Target, the divalent-cation tolerance protein CutA from Actinomycetota: MTEAALILVSCVSEEEARTIARGLVDLGFAAGVQRFPITSVYTWRGQVVEDPEWLLVIKTRADRFHDVERFVREHHSYEVPQMVMVPITAGHAPYLAWIDEHTA

Starting design, an 80-residue minibinder: SGGGEDDEVDRRVREELAEDVERRAREFLQDPGEYTPSKLRRLARMIEGFIRRNPNPSARLLAALALLDVRLEEERKAAQ

Predicted structure:
């Protein structure tokens, strides 16, 4: 059983999110990517700020993390982008198989 | 897939993001007073990130970043 995972990445703009998401799928680093607007509260240049951002939910194999990380790091606006992996501990078996197929 | 195909995807993504950053910088320079603090911060982060990855930034990006720094300082002082 190949471990499936979600990778969460926040992007500064819809265009960044869309472009990175398409690249990940084109390269086979993700089986699919959902993107949606969020509001982020964070510290920037010594101040707590609140900004719209876009979240990517990247469906992939856990062993693809470093491929995703390289791609995001090379194209992402932020110097230190939010990029974390959450293992999928259970899922609909045909869906998990689909993830494996498209990230093999 | 093979390295040539992966290189093409990386190049396409790089070009699309570069075009986006340049367009946003051009739009900002045309109307810099109409940007909210949030838009200023996000554009600054975009341009800073782009310059970090690209050692020969355009004069437009450098000019935009310089003006962004001025506008961000103005907004910081206005908020105190």
């Amino acid at each position: 059983m190949t471990e499936a995972a979600l990778i969460l990445v926040s992007c500064v703009s819809e265009e960044e999110a869309r472009t990175i998401a398409r690249g990940l799928v084109d390269l086979g680093f993700a089986a699919g990517v959902q993107r949606f607007p969020i509001t982020s509260v964070y510290t920037w240049r010594g101040q707590v700020v609140e900004d719209p951002e876009w979240l990517l939910v990247i469906k992939t194999r856990a062993d693809r993390f470093h491929d995703v990380e390289r791609f995001v790091r090379e194209h992402h606006s932020y110097e230190v982008p939010q990029m974390v992996m959450v293992p999928i501990t259970a899922g609909h078996a045909p869906y998990l198989a689909w993830i494996d197929e498209h990230t093999a | 897939s093979g390295g040539g195909e992966d290189d093409e995807v990386d190049r396409r993504v790089r070009e699309e993001l570069a075009e986006d950053v340049e367009r946003r910088a051009r739009e900002f320079l045309q109307d810099p007073g109409e940007y909210t603090p949030s838009k200023l911060r996000r554009l600054a982060r975009m341009i800073e990130g782009f310059i970090r990855r690209n050692p020969n930034p355009s004069a437009r990006l450098l000019a935009a970043l310089a003006l962004l720094d001025v506008r961000l300082e103005e907004e910081r002082k206005a908020a105190q």

The site had two parts. Binder helix 1 lay against a helical face of the target that included T19, D26, L27, F71 and H75. Binder helix 2 crossed the target strands bearing Y42, W44 and D51, and the loops around V12 and Y78. Every structure and binding effect described here was computed, not measured. Each round mutated the template, meaning the best design up to that point.

Round 1 tested R45E in binder helix 2. The arginine hydrogen-bonded to target Y42 and Y78, lay against W44 and formed a salt bridge with E53. The variant was predicted to associate about as readily as the template, which was retained. The glutamate hydrogen-bonded to target W44 and still touched Y78, while binder D69 lost its salt bridge to the target's own R45. The new bond may have offset the losses.

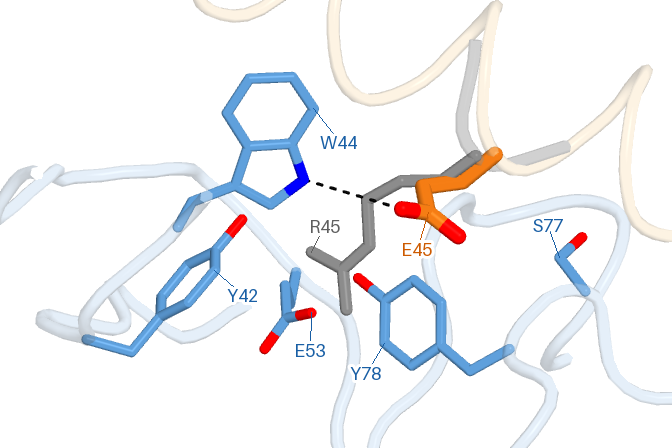
R45E beside target Y42, W44, E53 and Y78, with the old side chain gray, the new one orange and target residues blue. Each close-up shows one of several predicted models, with close polar atoms joined by dashes; the description keeps to bonds found in a majority of the models.

Round 2 tested V13R in helix 1, where the valine nestled against target T19, F71 and H75. The mutation was predicted to reduce affinity and was dropped. The arginine touched target E74 instead, and the binder shifted, losing contacts with target G23, D26 and L27 while gaining some along helix 2. A long, charged side chain probably could not fit the valine's largely nonpolar niche.

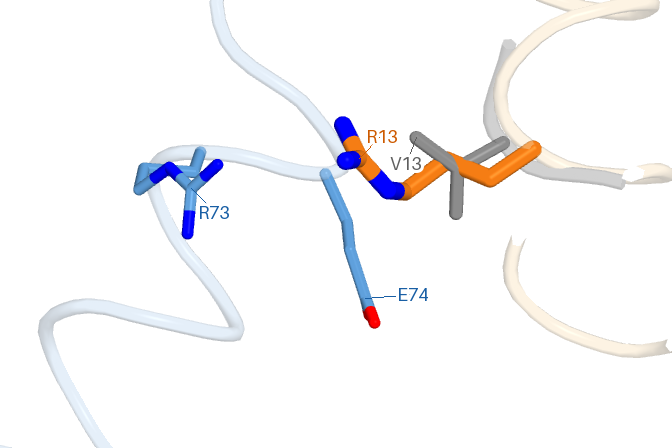
V13R near target R73 and E74, with the old binder laid onto the new pose.

Round 3 combined D10W/V13L. Binder D10 paired with target R70, hydrogen-bonded to H75, touched F71 and sat near the like-charged E74; binder V13 met T19, F71 and H75. Introducing the pair lowered predicted affinity, so neither was kept. The tryptophan spread across the old site to target L27 and F29, but the leucine held only F71, and binder V9 and R12 let go of target D26. Added bulk may have displaced helix 1, though neither mutation was tested alone.

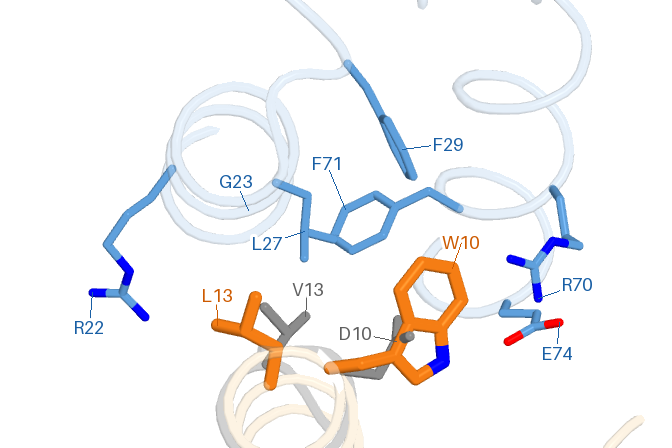
D10W/V13L among target L27, F29, R70, F71 and E74.

Round 4 tested A44R in helix 2, where the alanine rested on target W44. Per the model, binding moved sharply downward, and the alanine stayed. The variant could not be placed reliably on the target. Plausibly, the space against the indole ring suited a methyl group and could not hold an arginine.

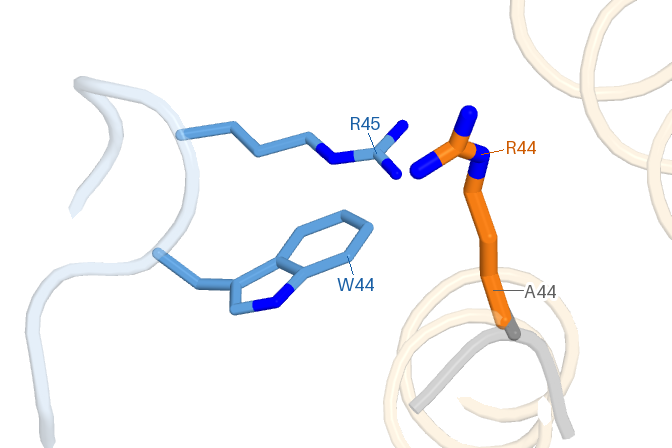
A44R near target W44 and R45, with the variant laid onto the earlier design's pose.

Round 5 combined R14M/R76G, in helices 1 and 3. These arginines only grazed target H75 and Q47, respectively. In silico, affinity declined relative to the template, and the pair was discarded. No trustworthy bound arrangement emerged. Such faint contacts did not explain the decline, though glycine might have destabilized helix 3.

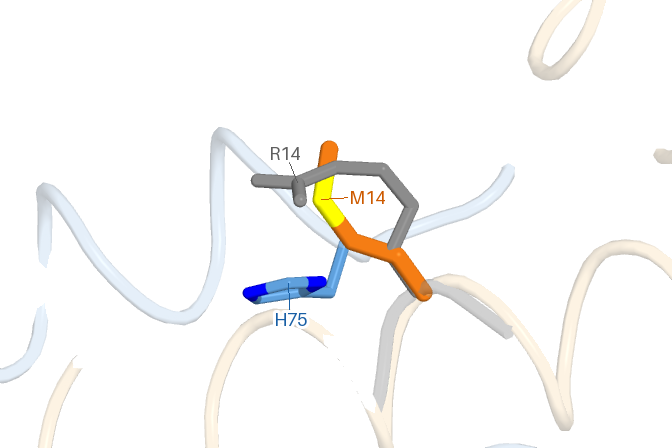
R14M beside target H75.

Round 6 tested D10S, replacing the aspartate that lay among target R70, F71, E74 and H75. The variant was expected to associate about as readily as the template and was not adopted. Serine kept only the hydrogen bond to H75. Losing the attraction to R70 may have been balanced by relief from repulsion with E74.

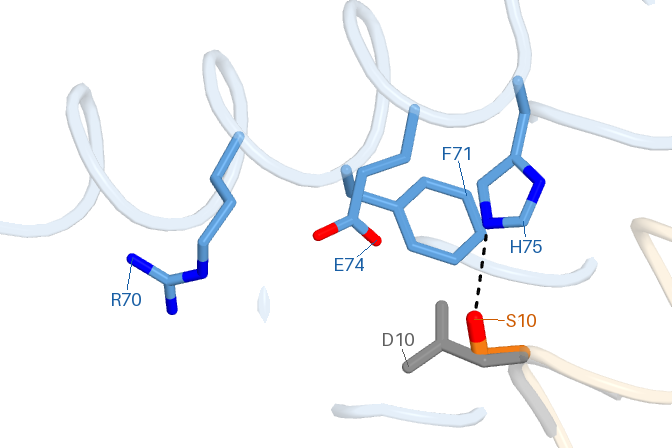
D10S with target R70, F71, E74 and H75.

Round 7 combined R24K/R45T. Binder R24, in helix 1, formed a salt bridge with target E15, and binder R45 engaged target Y42, W44, E53 and Y78. The prediction marked the pair as strongly affinity-reducing, and it was set aside. The modelled complex was too uncertain to read. A short, β-branched threonine might have served both the helix and the aromatic patch poorly, but its effect could not be separated from the lysine's.

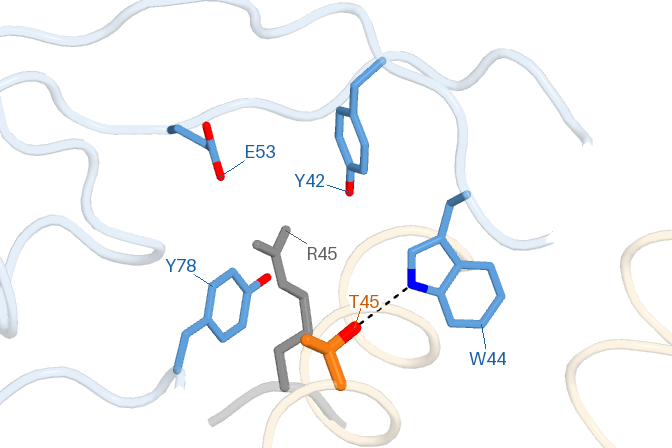
R45T with target Y42, W44, E53 and Y78.

Round 8 combined D10E/R45H, changing the aspartate beside target R70 and H75 and the arginine on the aromatic patch. Introducing them raised predicted affinity, and this variant became the template. The glutamate reproduced the aspartate's contacts, including the approach to target E74. The histidine hydrogen-bonded to target Y42 and lay against Y78, without the E53 salt bridge, while binder V9 left target G23. A compact ring may have suited the aromatic patch, and glutamate favors helices more than aspartate does, but neither could be credited alone.

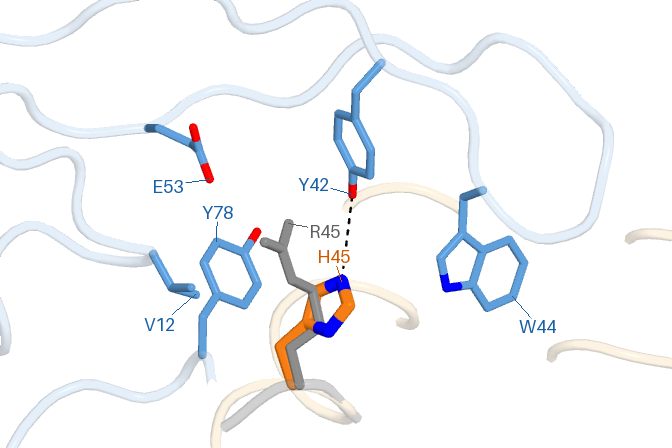
R45H with target V12, Y42, W44, E53 and Y78.

Round 9 tested R41Q in helix 2. The arginine ran along target W44 and V49 and formed a salt bridge with D51. Modelled binding fell far below the template's, so R41 was retained. Glutamine kept only the W44 contact, and neighboring contacts rearranged. The position probably needed both arginine's reach and its positive charge.

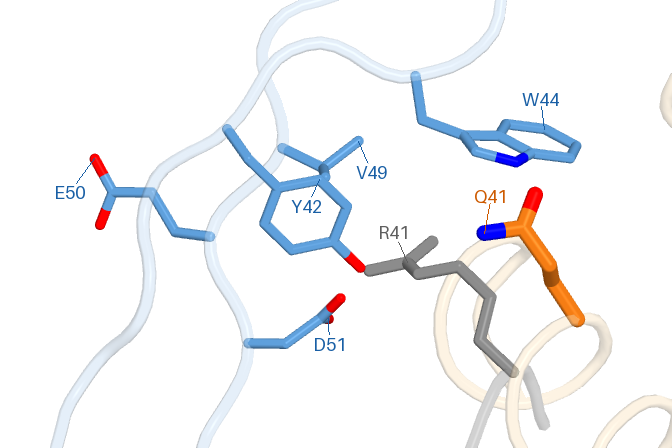
R41Q with target W44, V49 and D51.

Round 10 tested R42Q, at the next binder position, where the arginine leaned on target V12, D51 and P52. Computed affinity improved over the template, and the mutation was carried forward. The glutamine hydrogen-bonded to the backbone of target V12. Binder S38 and R52 gained bonds to the backbones of target E50 and H76, respectively, while binder M46 eased off V12. The smaller amide may have let helix 2 settle into better hydrogen-bonding geometry.

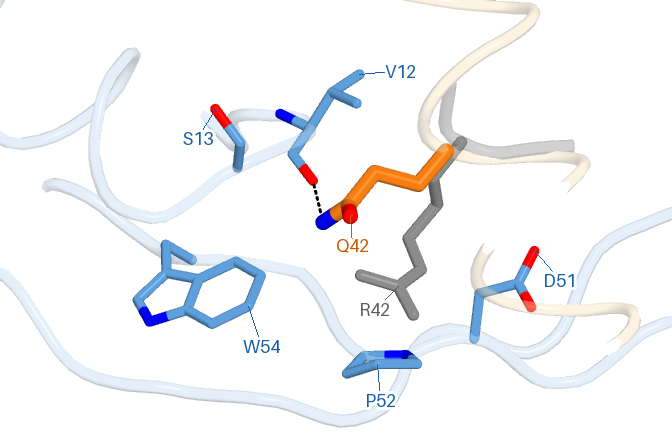
R42Q with target V12, S13, D51 and P52.

Round 11 combined V13Y/R76S. Binder V13 still sat against target T19, F71 and H75, and binder R76 brushed target Q47. The variant was predicted to associate far less readily than the template and was dropped. The tyrosine reached target R22 and G23 and hydrogen-bonded to D26, and the serine bonded to Q47. However, binder E10 and R52 lost their hydrogen bonds to target H75 and H76, respectively. The large ring may have wedged helix 1 out of place, although the serine's share was unresolved.

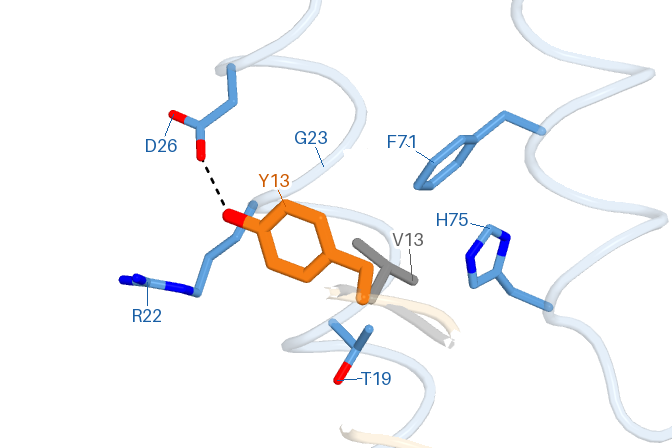
V13Y with target T19, R22, G23, D26, F71 and H75.

Round 12 tested V13M alone, in the same niche of target T19, F71 and H75. It was computed to be strongly affinity-reducing, and valine stayed. Methionine touched the same residues, yet binder E10 again lost its hydrogen bond to target H75. That modest change hardly explained so large a drop, but crowding would fit all the replacements tried here, each larger than valine.

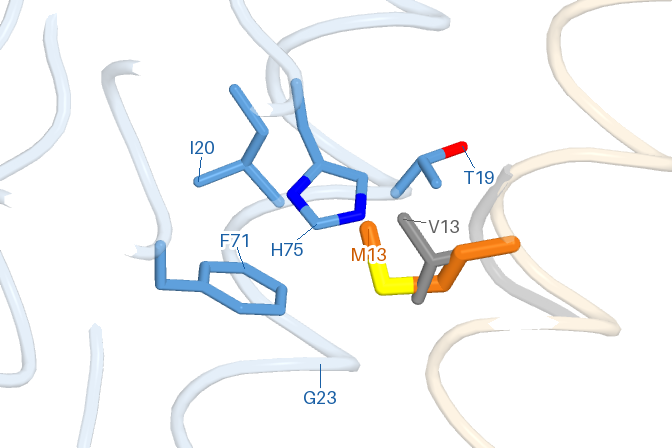
V13M with target T19, I20, G23, F71 and H75.

Round 13 combined E10D/M46D. Binder E10 paired with target R70 and bonded to H75, while M46, in helix 2, skimmed target V12, S13 and S77. Introducing both aspartates greatly lowered predicted affinity, and the template stood. No dependable complex was obtained. Because earlier designs had docked with D10, suspicion fell more on placing a charge beside the nonpolar target V12, though the reversion could have contributed.

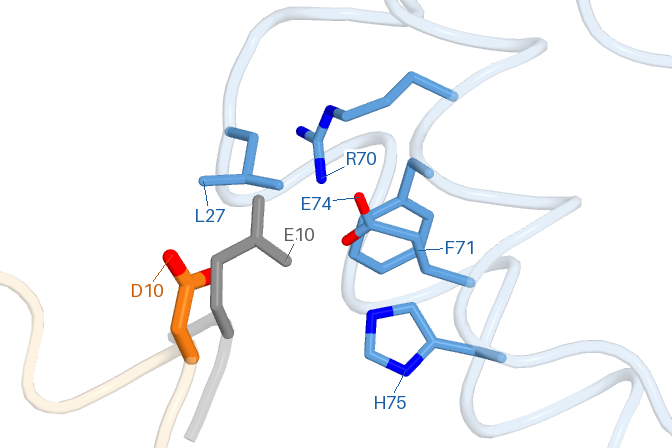
E10D near target R70, F71, E74 and H75, with the variant laid onto the earlier design's pose.

Round 14 tested E16Q in binder helix 1, where the glutamate sat near the like-charged target E15. Per the model, binding moved neither clearly up nor down, and the template was unchanged. The glutamine rested on target T19. The repulsion it removed had probably been weak, perhaps screened by solvent.

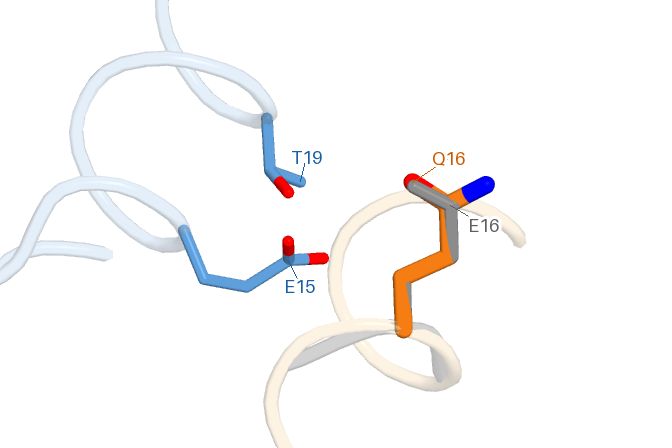
E16Q with target E15 and T19.

Round 15 tested M46L, replacing the methionine that made only glancing contact with target V12, S13 and S77. In silico, affinity improved, and the variant became the template. Leucine settled against V12 and S13, although binder R53 lost its hydrogen bond to the backbone of target E74. The branched, less flexible hydrophobe likely filled this spot more snugly.

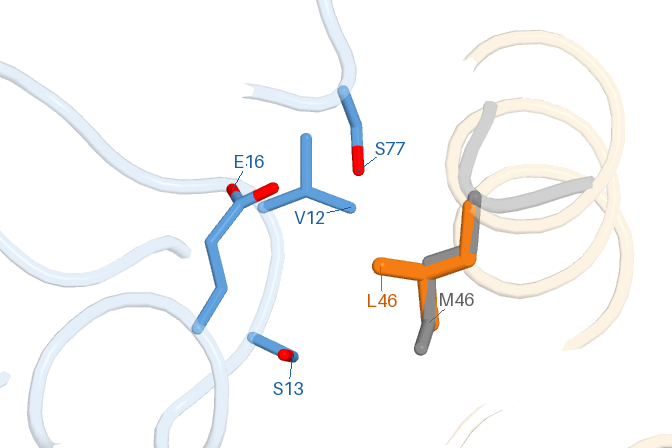
M46L with target V12, S13, E16 and S77.

Round 16 tested R14S in helix 1, where the arginine now lay against target H75. The variant was predicted to associate about as readily as the template and was not taken up. Serine scarcely reached H75, suggesting that the arginine's contact had contributed little.

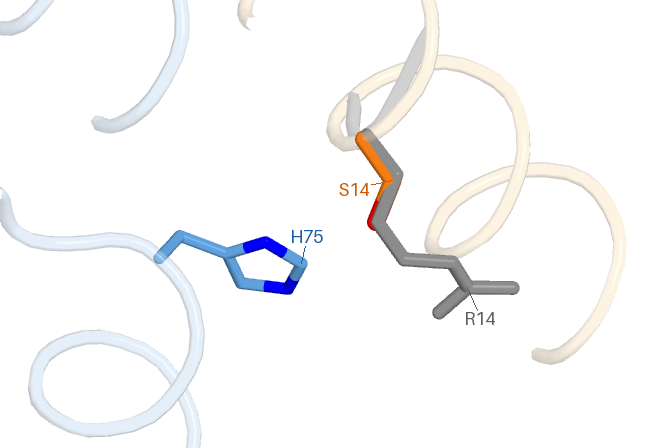
R14S beside target H75.

The best design carried D10E/R42Q/R45H/M46L. It had a confidently modelled interface and was predicted to bind far better than the starting design.

Final design: SGGGEDDEVERRVREELAEDVERRAREFLQDPGEYTPSKLRQLAHLIEGFIRRNPNPSARLLAALALLDVRLEEERKAAQ

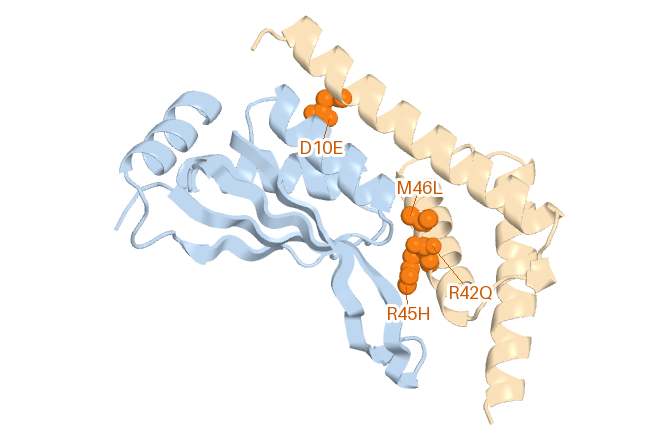
The whole final complex, with the target pale blue, the binder pale orange and the side chains changed from the start as orange spheres.

On binder helix 1, the predictions favored a small hydrophobic valine at position 13, against target T19, F71 and H75. At position 10 they favored a polar side chain able to hydrogen-bond to H75, with glutamate in the best design. Binder positions 14 and 16 tolerated serine and glutamine, respectively.

On helix 2, they favored arginine at 41 to span target W44, V49 and D51, alanine at 44, glutamine at 42 to bond with the backbone of target V12, and leucine at 46 against target V12 and S13. Histidine at 45, on the aromatic patch, was favored in company with E10.

The clearest things to avoid were larger side chains at binder position 13, arginine at 44 and loss of the arginine at 41. Tryptophan at 10, threonine at 45, aspartate at 46 and glycine at 76 were also suspect, though each was seen only alongside another mutation.